# Fitting an antibody to a patch of methionines, backbone and charge

The chemical problem at this site is that two kinds of surface sit side by side. Methionines and a tryptophan form a greasy patch, while the neighbouring loop and helix present hydrogen-bonding groups and charges. A binder has to cover the first without leaving the polar groups of the second buried and unpaired.

The target is a formylmethanofuran dehydrogenase subunit E domain-containing protein from Methanosarcinaceae: MVTEISLNTICGHTTKVIATKEGKNTRIHIDTTCEKLKKWGTDFDMEMKDLMGGSETVLAQKTDKAPLTPTCFVPTTVMNACWLENGMISKNLAREMGKMEIIFDKLE

The starting binder is an antibody Fv: VH: QVQLVQSGAEVKKPGASVKVSCKAFGYTFTNYQIHWVRQAPGQGLEWVGWIDPKSGKTNYAQKFQGRVTMTRDTSISTAYMELSRLRSDDTAVYYCARFVNLTQSFDIWGQGTMVTVSS VL: DIQMTQSPSSVSASVGDRVTIACRASESIDDPVNWYQQRPGKAPQLLIYATIILQSGVPSRFSGSGSGTDFTLTINSLQPEDFATYYCQQYSNGVVTFGGGTKLEIK

Folding the sequences together gives this model.
């Protein structure tokens, strides 16, 4: 069982987040061309407590030690992949919609 | 405040029809499906069906197919459920509930409408 | 359609007890399981969504867990206000299914 999410963002890097549930934990692998993400860490586990969010998650701890560009979607993408892999968001809805996006409606 | 307000209690004879209304307040009515759930006295929750207020699309539980019609009036943010050819085992409290698509949960419930079917 | 088999149908317990309520899906599901509390004479209220997330205002003594076919609601250290009926719920392919309910009574 596996969840894979590709990012199509304006940063120009290629990134894919792969989440695999293994018991109570979710294994994360990130395939990326981004050097900041490689320093941030591309292979780690998410525990159930990390899925709740907040400042004490493994994601927050990793960011404190190796900052990402503040607009980077990867931490949020990891969380979405974990929620999907753990059945906390509907996989059927995700398959139907196909994507999530930010739309730039007005830039003056 | 976000809420769903339903029409008042109904007493009907067998063979009649009943139409229950559910008016939405405090949110964009067309962004959420409205589901109908009933509960007979002393019994559990039974799903009746849903309506998508934006499109008018419906889906009914198989048990109610052919007897239930769900409609809405977007100009007054109101959903309706009509149940026809009533019988005594249709006696129940009928709830409307707002459906959150992302988590597939019912986060807001109406107060319920008691429908009593007796001769 | 997916059936949700909820057990037990009733449980008698004392204040301070730990209670576990189970829901089993008839097949593995790709969708979240949600839990509702219903007090006598009241509409149901959302208790847990996304299988594990507490609705705002719900005390931390409540927890949800599960995946696939097996889902649980646990109440640690029961309080007097917890005596109610609890329902699990899922949505799949346009159809909602509730569990049969678990009535939690004071002993």
């Amino acid at each position: 069982m596996v969840t894979e999410i590709s990012l199509n963002t304006i940063c120009g890097h290629t990134t894919k987040v792969i989440a695999t549930k293994e018991g109570k934990n979710t294994r994360i692998h990130i395939d990326t061309t981004c050097e900041k993400l490689k320093k941030w860490g591309t292979d780690f586990d998410m525990e159930m407590k990390d899925l709740m969010g907040g400042s004490e998650t493994v994601l927050a701890q990793k960011t404190d030690k190796a900052p990402l560009t503040p607009t980077c979607f990867v931490p949020t993408t990891v969380m979405n992949a974990c929620w999907l892999e753990n059945g906390m968001i509907s996989k059927n809805l995700a398959r139907e919609m196909g994507k999530m996006e930010i739309i730039f409606d007005k830039l003056e | 405040q976000v809420q769903l307000v339903q029409s008042g209690a109904e007493v009907k004879k067998p063979g009649a029809s009943v139409k229950v209304s559910c008016k939405a307040f405090g949110y964009t009515f067309t962004n959420y499906q409205i589901h109908w759930v009933r509960q007979a006295p002393g019994q559990g929750l039974e799903w009746v069906g849903w309506i998508d207020p934006k499109s008018g699309k419906t889906n009914y539980a198989q048990k109610f197919q052919g007897r239930v019609t769900m409609t809405r009036d977007t100009s007054i943010s109101t959903a309706y459920m009509e149940l026809s050819r009533l019988r005594s085992d249709d006696t129940a409290v009928y709830y409307c509930a707002r459906f959150v698509n992302l988590t597939q949960s019912f986060d807001i419930w109406g107060q319920g409408t008691m429908v009593t079917v007796s001769s | 359609d997916i059936q949700m088999t909820q057990s037990p149908s009733s449980v008698s317990a004392s204040v301070g007890d730990r209670v576990t309520i189970a829901c089993r899906a008839s097949e593995s599901i790709d969708d979240p399981v949600n839990w509702y509390q219903q007090r006598p004479g009241k509409a149901p209220q959302l208790l847990i969504y996304a299988t594990i997330i507490l609705q705002s205002g719900v005390p931390s003594r409540f927890s949800g867990s599960g995946s696939g076919t097996d889902f649980t609601l646990t109440i640690n250290s029961l309080q007097p206000e917890d005596f109610a009926t609890y329902y699990c719920q899922q949505y799949s392919n346009g159809v909602v299914t509730f569990g049969g309910g678990t009535k939690l009574e004071i002993k």

Every structure and binding effect in this ranked series of variants is computed, and none is measured. H: and L: mark the binder's heavy and light chains, and residues without a prefix belong to the target. Numbering is sequential along each chain. Each design is built on and compared with the current lead, initially the starting Fv.

## CDR-H3 beside the target loop

The first design changes H:leucine 102 to isoleucine, where the leucine rests against target Ile89. This mutation has a roughly neutral influence on predicted binding and is not kept. The isoleucine holds on to Ile89 and also reaches Leu93, so an added contact is not automatically a gain.

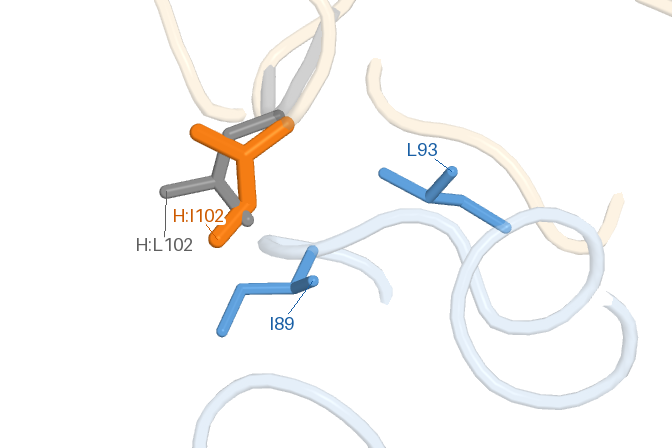
H:leucine 102 (gray) to isoleucine (orange), with target Ile89 and Leu93 in blue. Dashes in these pictures mark polar contacts in a single prediction; the text counts only contacts that most of the models share.

Next, H:leucine 102 to methionine is paired with L:alanine 50 to valine in CDR-L2, where the alanine sits against target Trp83 and Met88. In this binder, the pair does not appreciably alter predicted binding, and the lead stands. Both new side chains keep their predecessors' partners, suggesting that these positions tolerate modest hydrophobic changes.

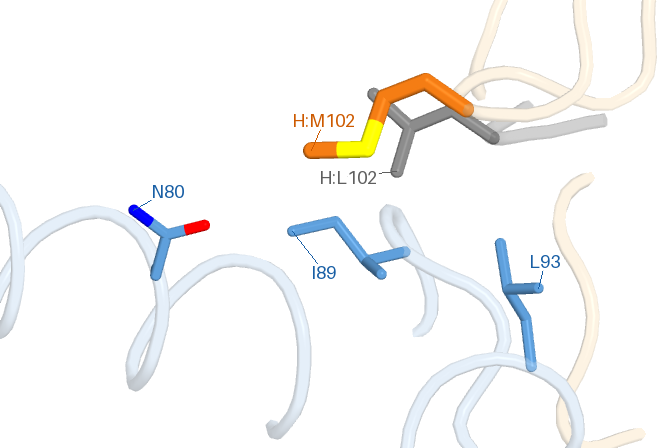
H:leucine 102 to methionine, with target Asn80, Ile89 and Leu93.

## The light-chain face

In CDR-L1, L:aspartate 30 to tyrosine replaces a residue that forms salt bridges with target Lys91 and Arg95. The aspartate also lies against Lys91, and their backbones share a hydrogen bond. With tyrosine, the binder is expected to bind less readily. No reliable bound arrangement emerges, but removing an acid from beside two basic residues is a plausible cost.

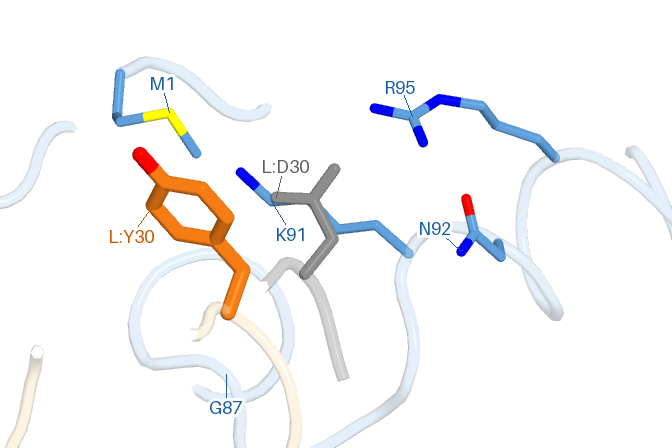
L:aspartate 30 to tyrosine, with target residues including Lys91, Asn92 and Arg95.

L:alanine 50 to arginine changes the small residue facing Trp83 and Met88. This variant is predicted to bind far less tightly than the current lead. Its placement is too uncertain to read contacts from, though a long, charged side chain probably pays heavily for shedding water against a nonpolar patch.

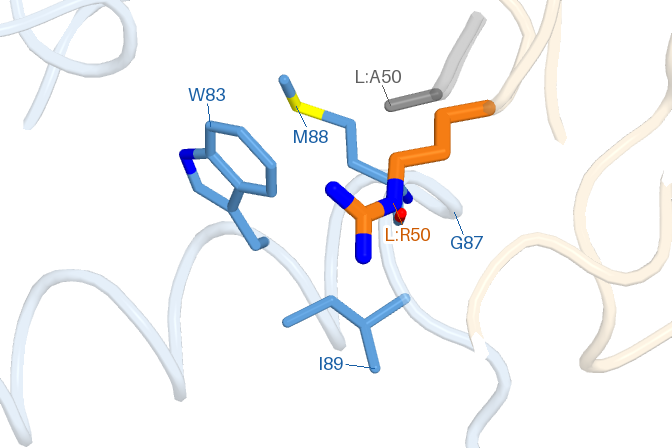
L:alanine 50 to arginine, with target Trp83, Gly87, Met88 and Ile89.

L:proline 32 to threonine alters a CDR-L1 residue nestled against target Met88 and Ser90. In the model, this mutation strongly disfavors binding and leaves no dependable complex. Proline supplies a compact nonpolar ring and restricts the backbone, so threonine may sacrifice both fit and loop shape.

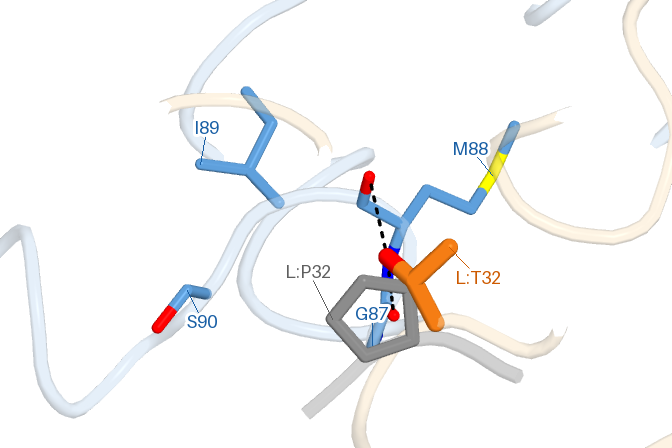
L:proline 32 to threonine, with the target loop from Gly87 to Ser90.

Another design combines L:aspartate 30 to glutamine with L:isoleucine 53 to tryptophan. The aspartate pairs with Lys91 and Arg95, while the isoleucine touches Met52, Trp83 and Met88. Together these mutations reduce predicted binding, and the binder's position is unresolved. Lost charge, added bulk or both could be responsible.

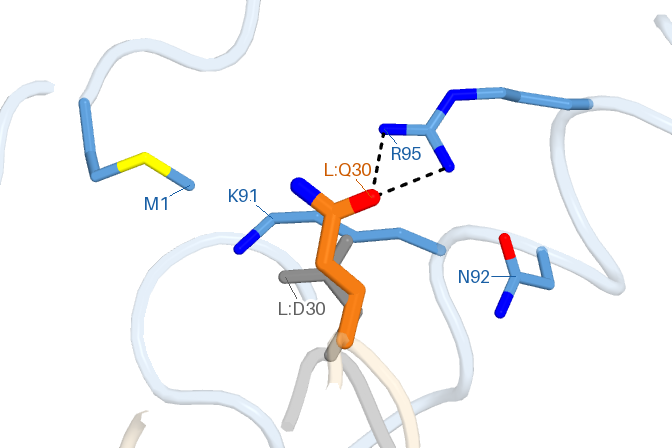
L:aspartate 30 to glutamine, with target Met1, Lys91, Asn92 and Arg95.

Within CDR-L2, L:alanine 50 to isoleucine comes with L:isoleucine 52 to methionine. The alanine meets Trp83 and Met88, and L:Ile52 meets Met48, Met52 and Met88. So modified, the binder is expected to bind about as before, and neither mutation is kept. Both positions retain their partners, while L:Asp31 settles against Ser90 and L:Ile53 slips off Met88. The patch seems to accommodate different nonpolar shapes by trading contacts.

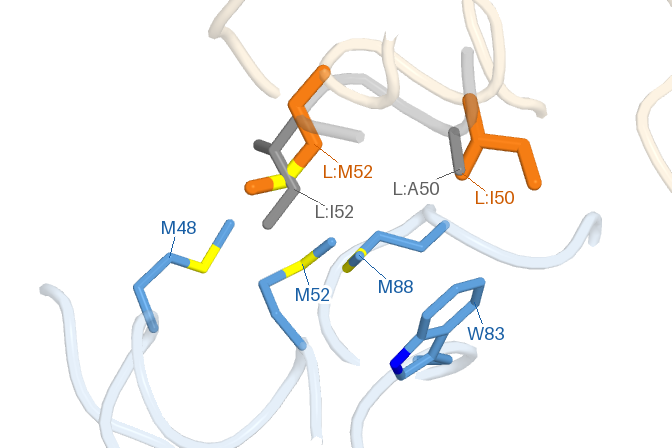
L:isoleucine 52 to methionine and L:alanine 50 to isoleucine, with target Met48, Met52, Trp83 and Met88.

## Around Ser90 and the adjoining helix

H:glutamine 104 to tyrosine is tried alongside L:isoleucine 53 to tryptophan. The glutamine touches and hydrogen-bonds to target Ser90, and the isoleucine lies on Met52, Trp83 and Met88. This variant is predicted to bind less tightly than the current lead, with no trustworthy structure to inspect. Both designs containing L:Trp53 fare worse, which hints at crowding, but neither tests it alone.

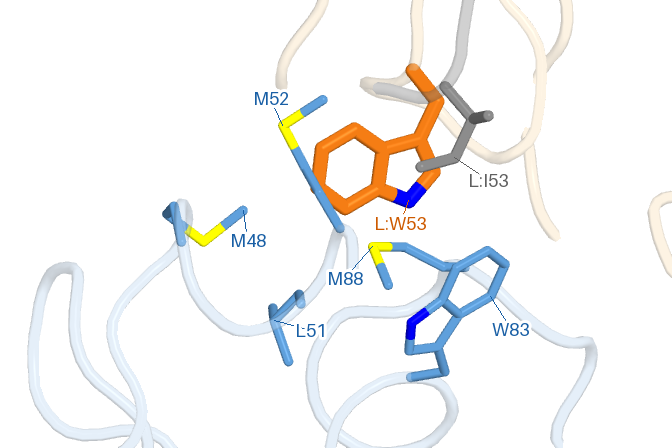
L:isoleucine 53 to tryptophan, with target Met48, Leu51, Met52, Trp83 and Met88.

H:asparagine 101 to arginine changes a CDR-H3 residue that only grazes target Leu93. This mutation favors binding in the prediction, and the design becomes the current lead. The arginine merely brushes Leu93 and Met97, and H:Leu102 loses its packing against Ile89, so the contacts do not explain the gain.

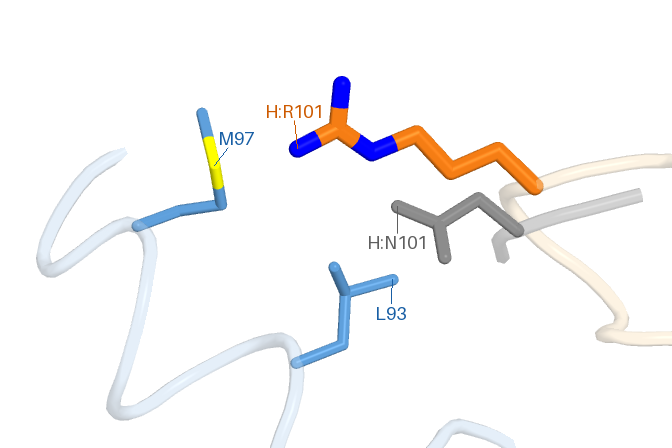
H:asparagine 101 to arginine, with target Leu93 and Met97.

With H:Arg101 in place, L:aspartate 31 to serine is combined with L:alanine 50 to isoleucine. The aspartate hydrogen-bonds to Ser90 and Asn92, and the alanine contacts Trp83 and Met88. In this binder, the pair reduces modelled binding. L:Ser31 touches Ser90 but makes neither hydrogen bond, while L:Ile50 keeps the alanine's partners. L:Asp30 also loses its salt bridge to Arg95, and L:Ile53 loses Met88. Since L:Ile50 is tolerated in an earlier pairing, the missing polar contacts are the likelier cause.

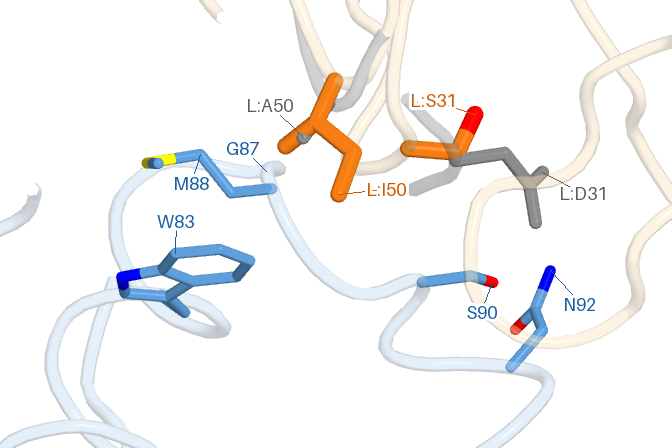
L:aspartate 31 to serine and L:alanine 50 to isoleucine, with target residues including Trp83, Met88, Ser90 and Asn92.

H:leucine 102 to isoleucine returns, now with L:aspartate 30 to alanine. In the current lead, the leucine skims Leu93, while the aspartate holds Lys91 by packing and a backbone hydrogen bond and pairs with Arg95. Carrying both mutations, the binder is expected to bind less readily. H:Ile102 rests on Ile89, but L:Ala30 makes only glancing contact from Gly87 to Lys91, and L:Asp31 loses its bond to Asn92. The isoleucine alone is about neutral in the starting Fv, so suspicion falls on removing the aspartate.

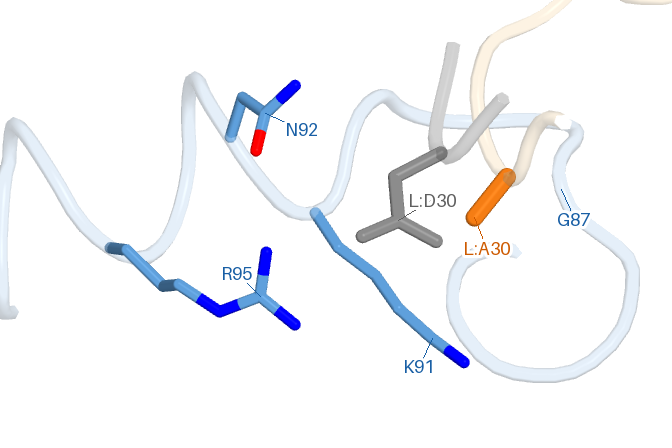
L:aspartate 30 to alanine, with target Gly87, Lys91, Asn92 and Arg95.

## CDR-L2 over the methionine patch

L:threonine 51 to isoleucine is paired with L:isoleucine 53 to methionine. The threonine hardly reaches target Gly87, while L:Ile53 contacts Met52, Trp83 and Met88. This variant is predicted to bind far more tightly than the current lead, and both mutations carry forward. L:Ile51 now sits against Gly87, and L:Met53 keeps the isoleucine's partners. A larger nonpolar group may cover the backbone exposed at glycine, and flexible methionine may fit the patch better, but their contributions cannot be separated.

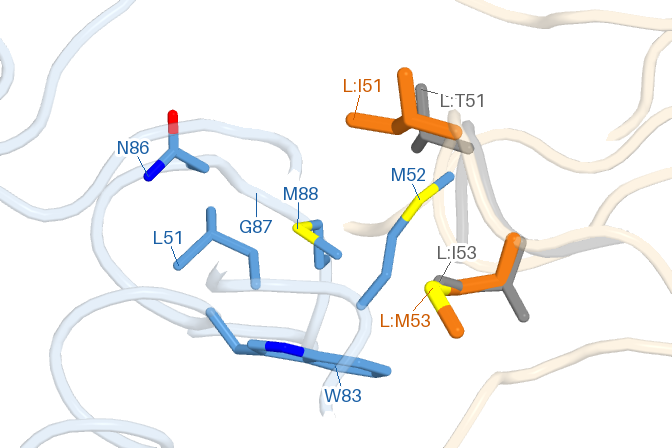
L:isoleucine 53 to methionine and L:threonine 51 to isoleucine, with target residues including Met52, Trp83, Gly87 and Met88.

The next design changes L:isoleucine 51 to aspartate and L:isoleucine 52 to aspartate. The former covers Gly87, and the latter Met48, Met52 and Met88. These mutations strongly disfavor predicted binding, and no convincing complex is obtained. Adjacent carboxylates would probably repel each other and give up water without finding a positive partner among the methionines.

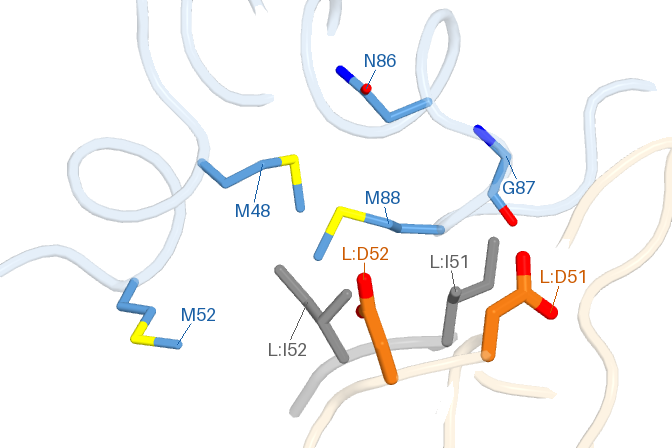
L:isoleucine 52 to aspartate and L:isoleucine 51 to aspartate, with target Met48, Met52, Asn86, Gly87 and Met88.

## The heavy-chain loops

H:glutamine 104 to aspartate replaces a hydrogen-bond partner of target Ser90. In this binder, the mutation boosts computed binding, giving a new lead. The aspartate itself scarcely touches Ser90, but H:Arg101 gains a salt bridge with Glu96, and H:Leu102 regains Ile89 and bonds backbone to backbone with Ser90. In exchange, L:Asp30 loses its backbone-to-backbone bond with Lys91 and its bridge to Arg95, and L:Asp31 loses its bond to Ser90. The shorter side chain may let CDR-H3 settle closer, outweighing those losses.

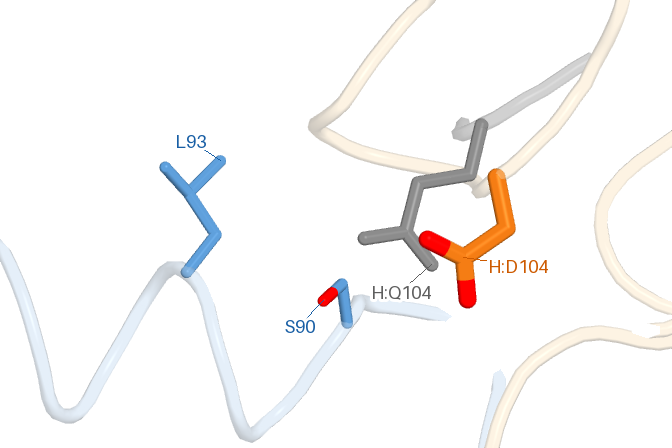
H:glutamine 104 to aspartate, with target Ser90 and Leu93.

In CDR-H1, H:glutamine 33 to tyrosine changes a residue with no consistent target contact. The binder is predicted to bind much as before, so the lead stays. Tyrosine makes no lasting contact either, presumably because this position lies too far from the target.

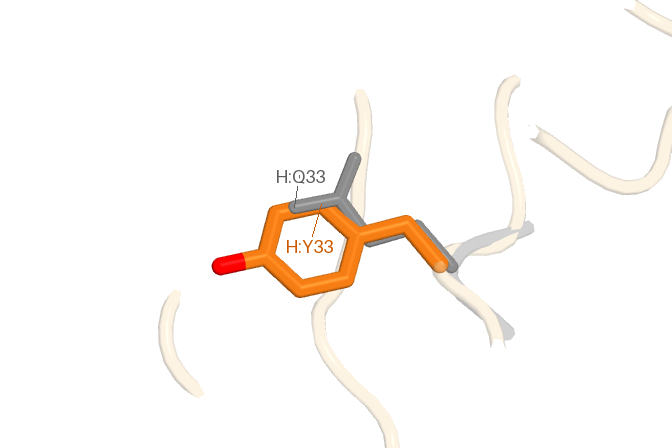
H:glutamine 33 to tyrosine, with no target residue near enough to draw.

## The whole interface

The best design overall carries H:asparagine 101 to arginine, H:glutamine 104 to aspartate, L:threonine 51 to isoleucine and L:isoleucine 53 to methionine. It is predicted to bind far better than the start, and its interface is modelled with confidence.

Its sequence is: VH: QVQLVQSGAEVKKPGASVKVSCKAFGYTFTNYQIHWVRQAPGQGLEWVGWIDPKSGKTNYAQKFQGRVTMTRDTSISTAYMELSRLRSDDTAVYYCARFVRLTDSFDIWGQGTMVTVSS VL: DIQMTQSPSSVSASVGDRVTIACRASESIDDPVNWYQQRPGKAPQLLIYAIIMLQSGVPSRFSGSGSGTDFTLTINSLQPEDFATYYCQQYSNGVVTFGGGTKLEIK

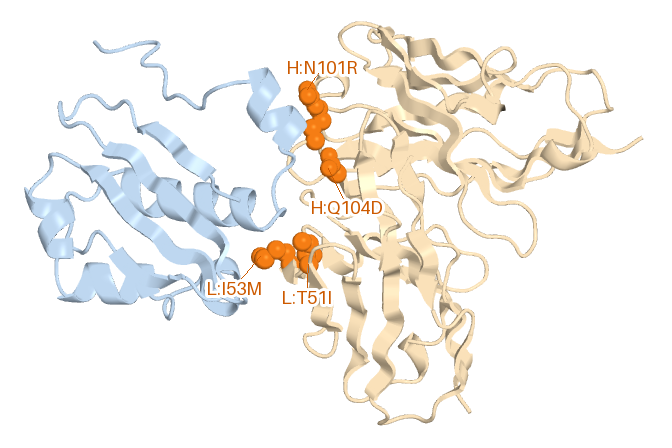
The final complex, with the target pale blue, the binder pale orange and the side chains that differ from the start as orange spheres.

For this target, the predictions favor a nonpolar CDR-L2 over Met48, Met52, Trp83 and Met88. L:Ala50, L:Ile52 and L:Met53 carry that packing, with L:Met53 favored in combination with L:Ile51. Moderate hydrophobic substitutions are tolerated, whereas the charged ones fare far worse. Tryptophan at L:53 is suspect, though untested alone.

In CDR-L1, they favor keeping L:Pro32 against the loop from Gly87 to Ser90, along with L:Asp30 and L:Asp31. Both aspartates end up hydrogen-bonded to Lys91, and L:Asp30 also touches Met1. The starting salt bridges are absent from the final model, so the value of these small acidic residues may extend beyond charge pairing.

In CDR-H3, they favor arginine at H:101 to reach Leu93 and Glu96, a hydrophobic residue at H:102 against Ile89 and Leu93 with its backbone bonded to Ser90, and a short aspartate at H:104. The main things to avoid are charge on the methionine patch and the loss of the proline or aspartates in CDR-L1.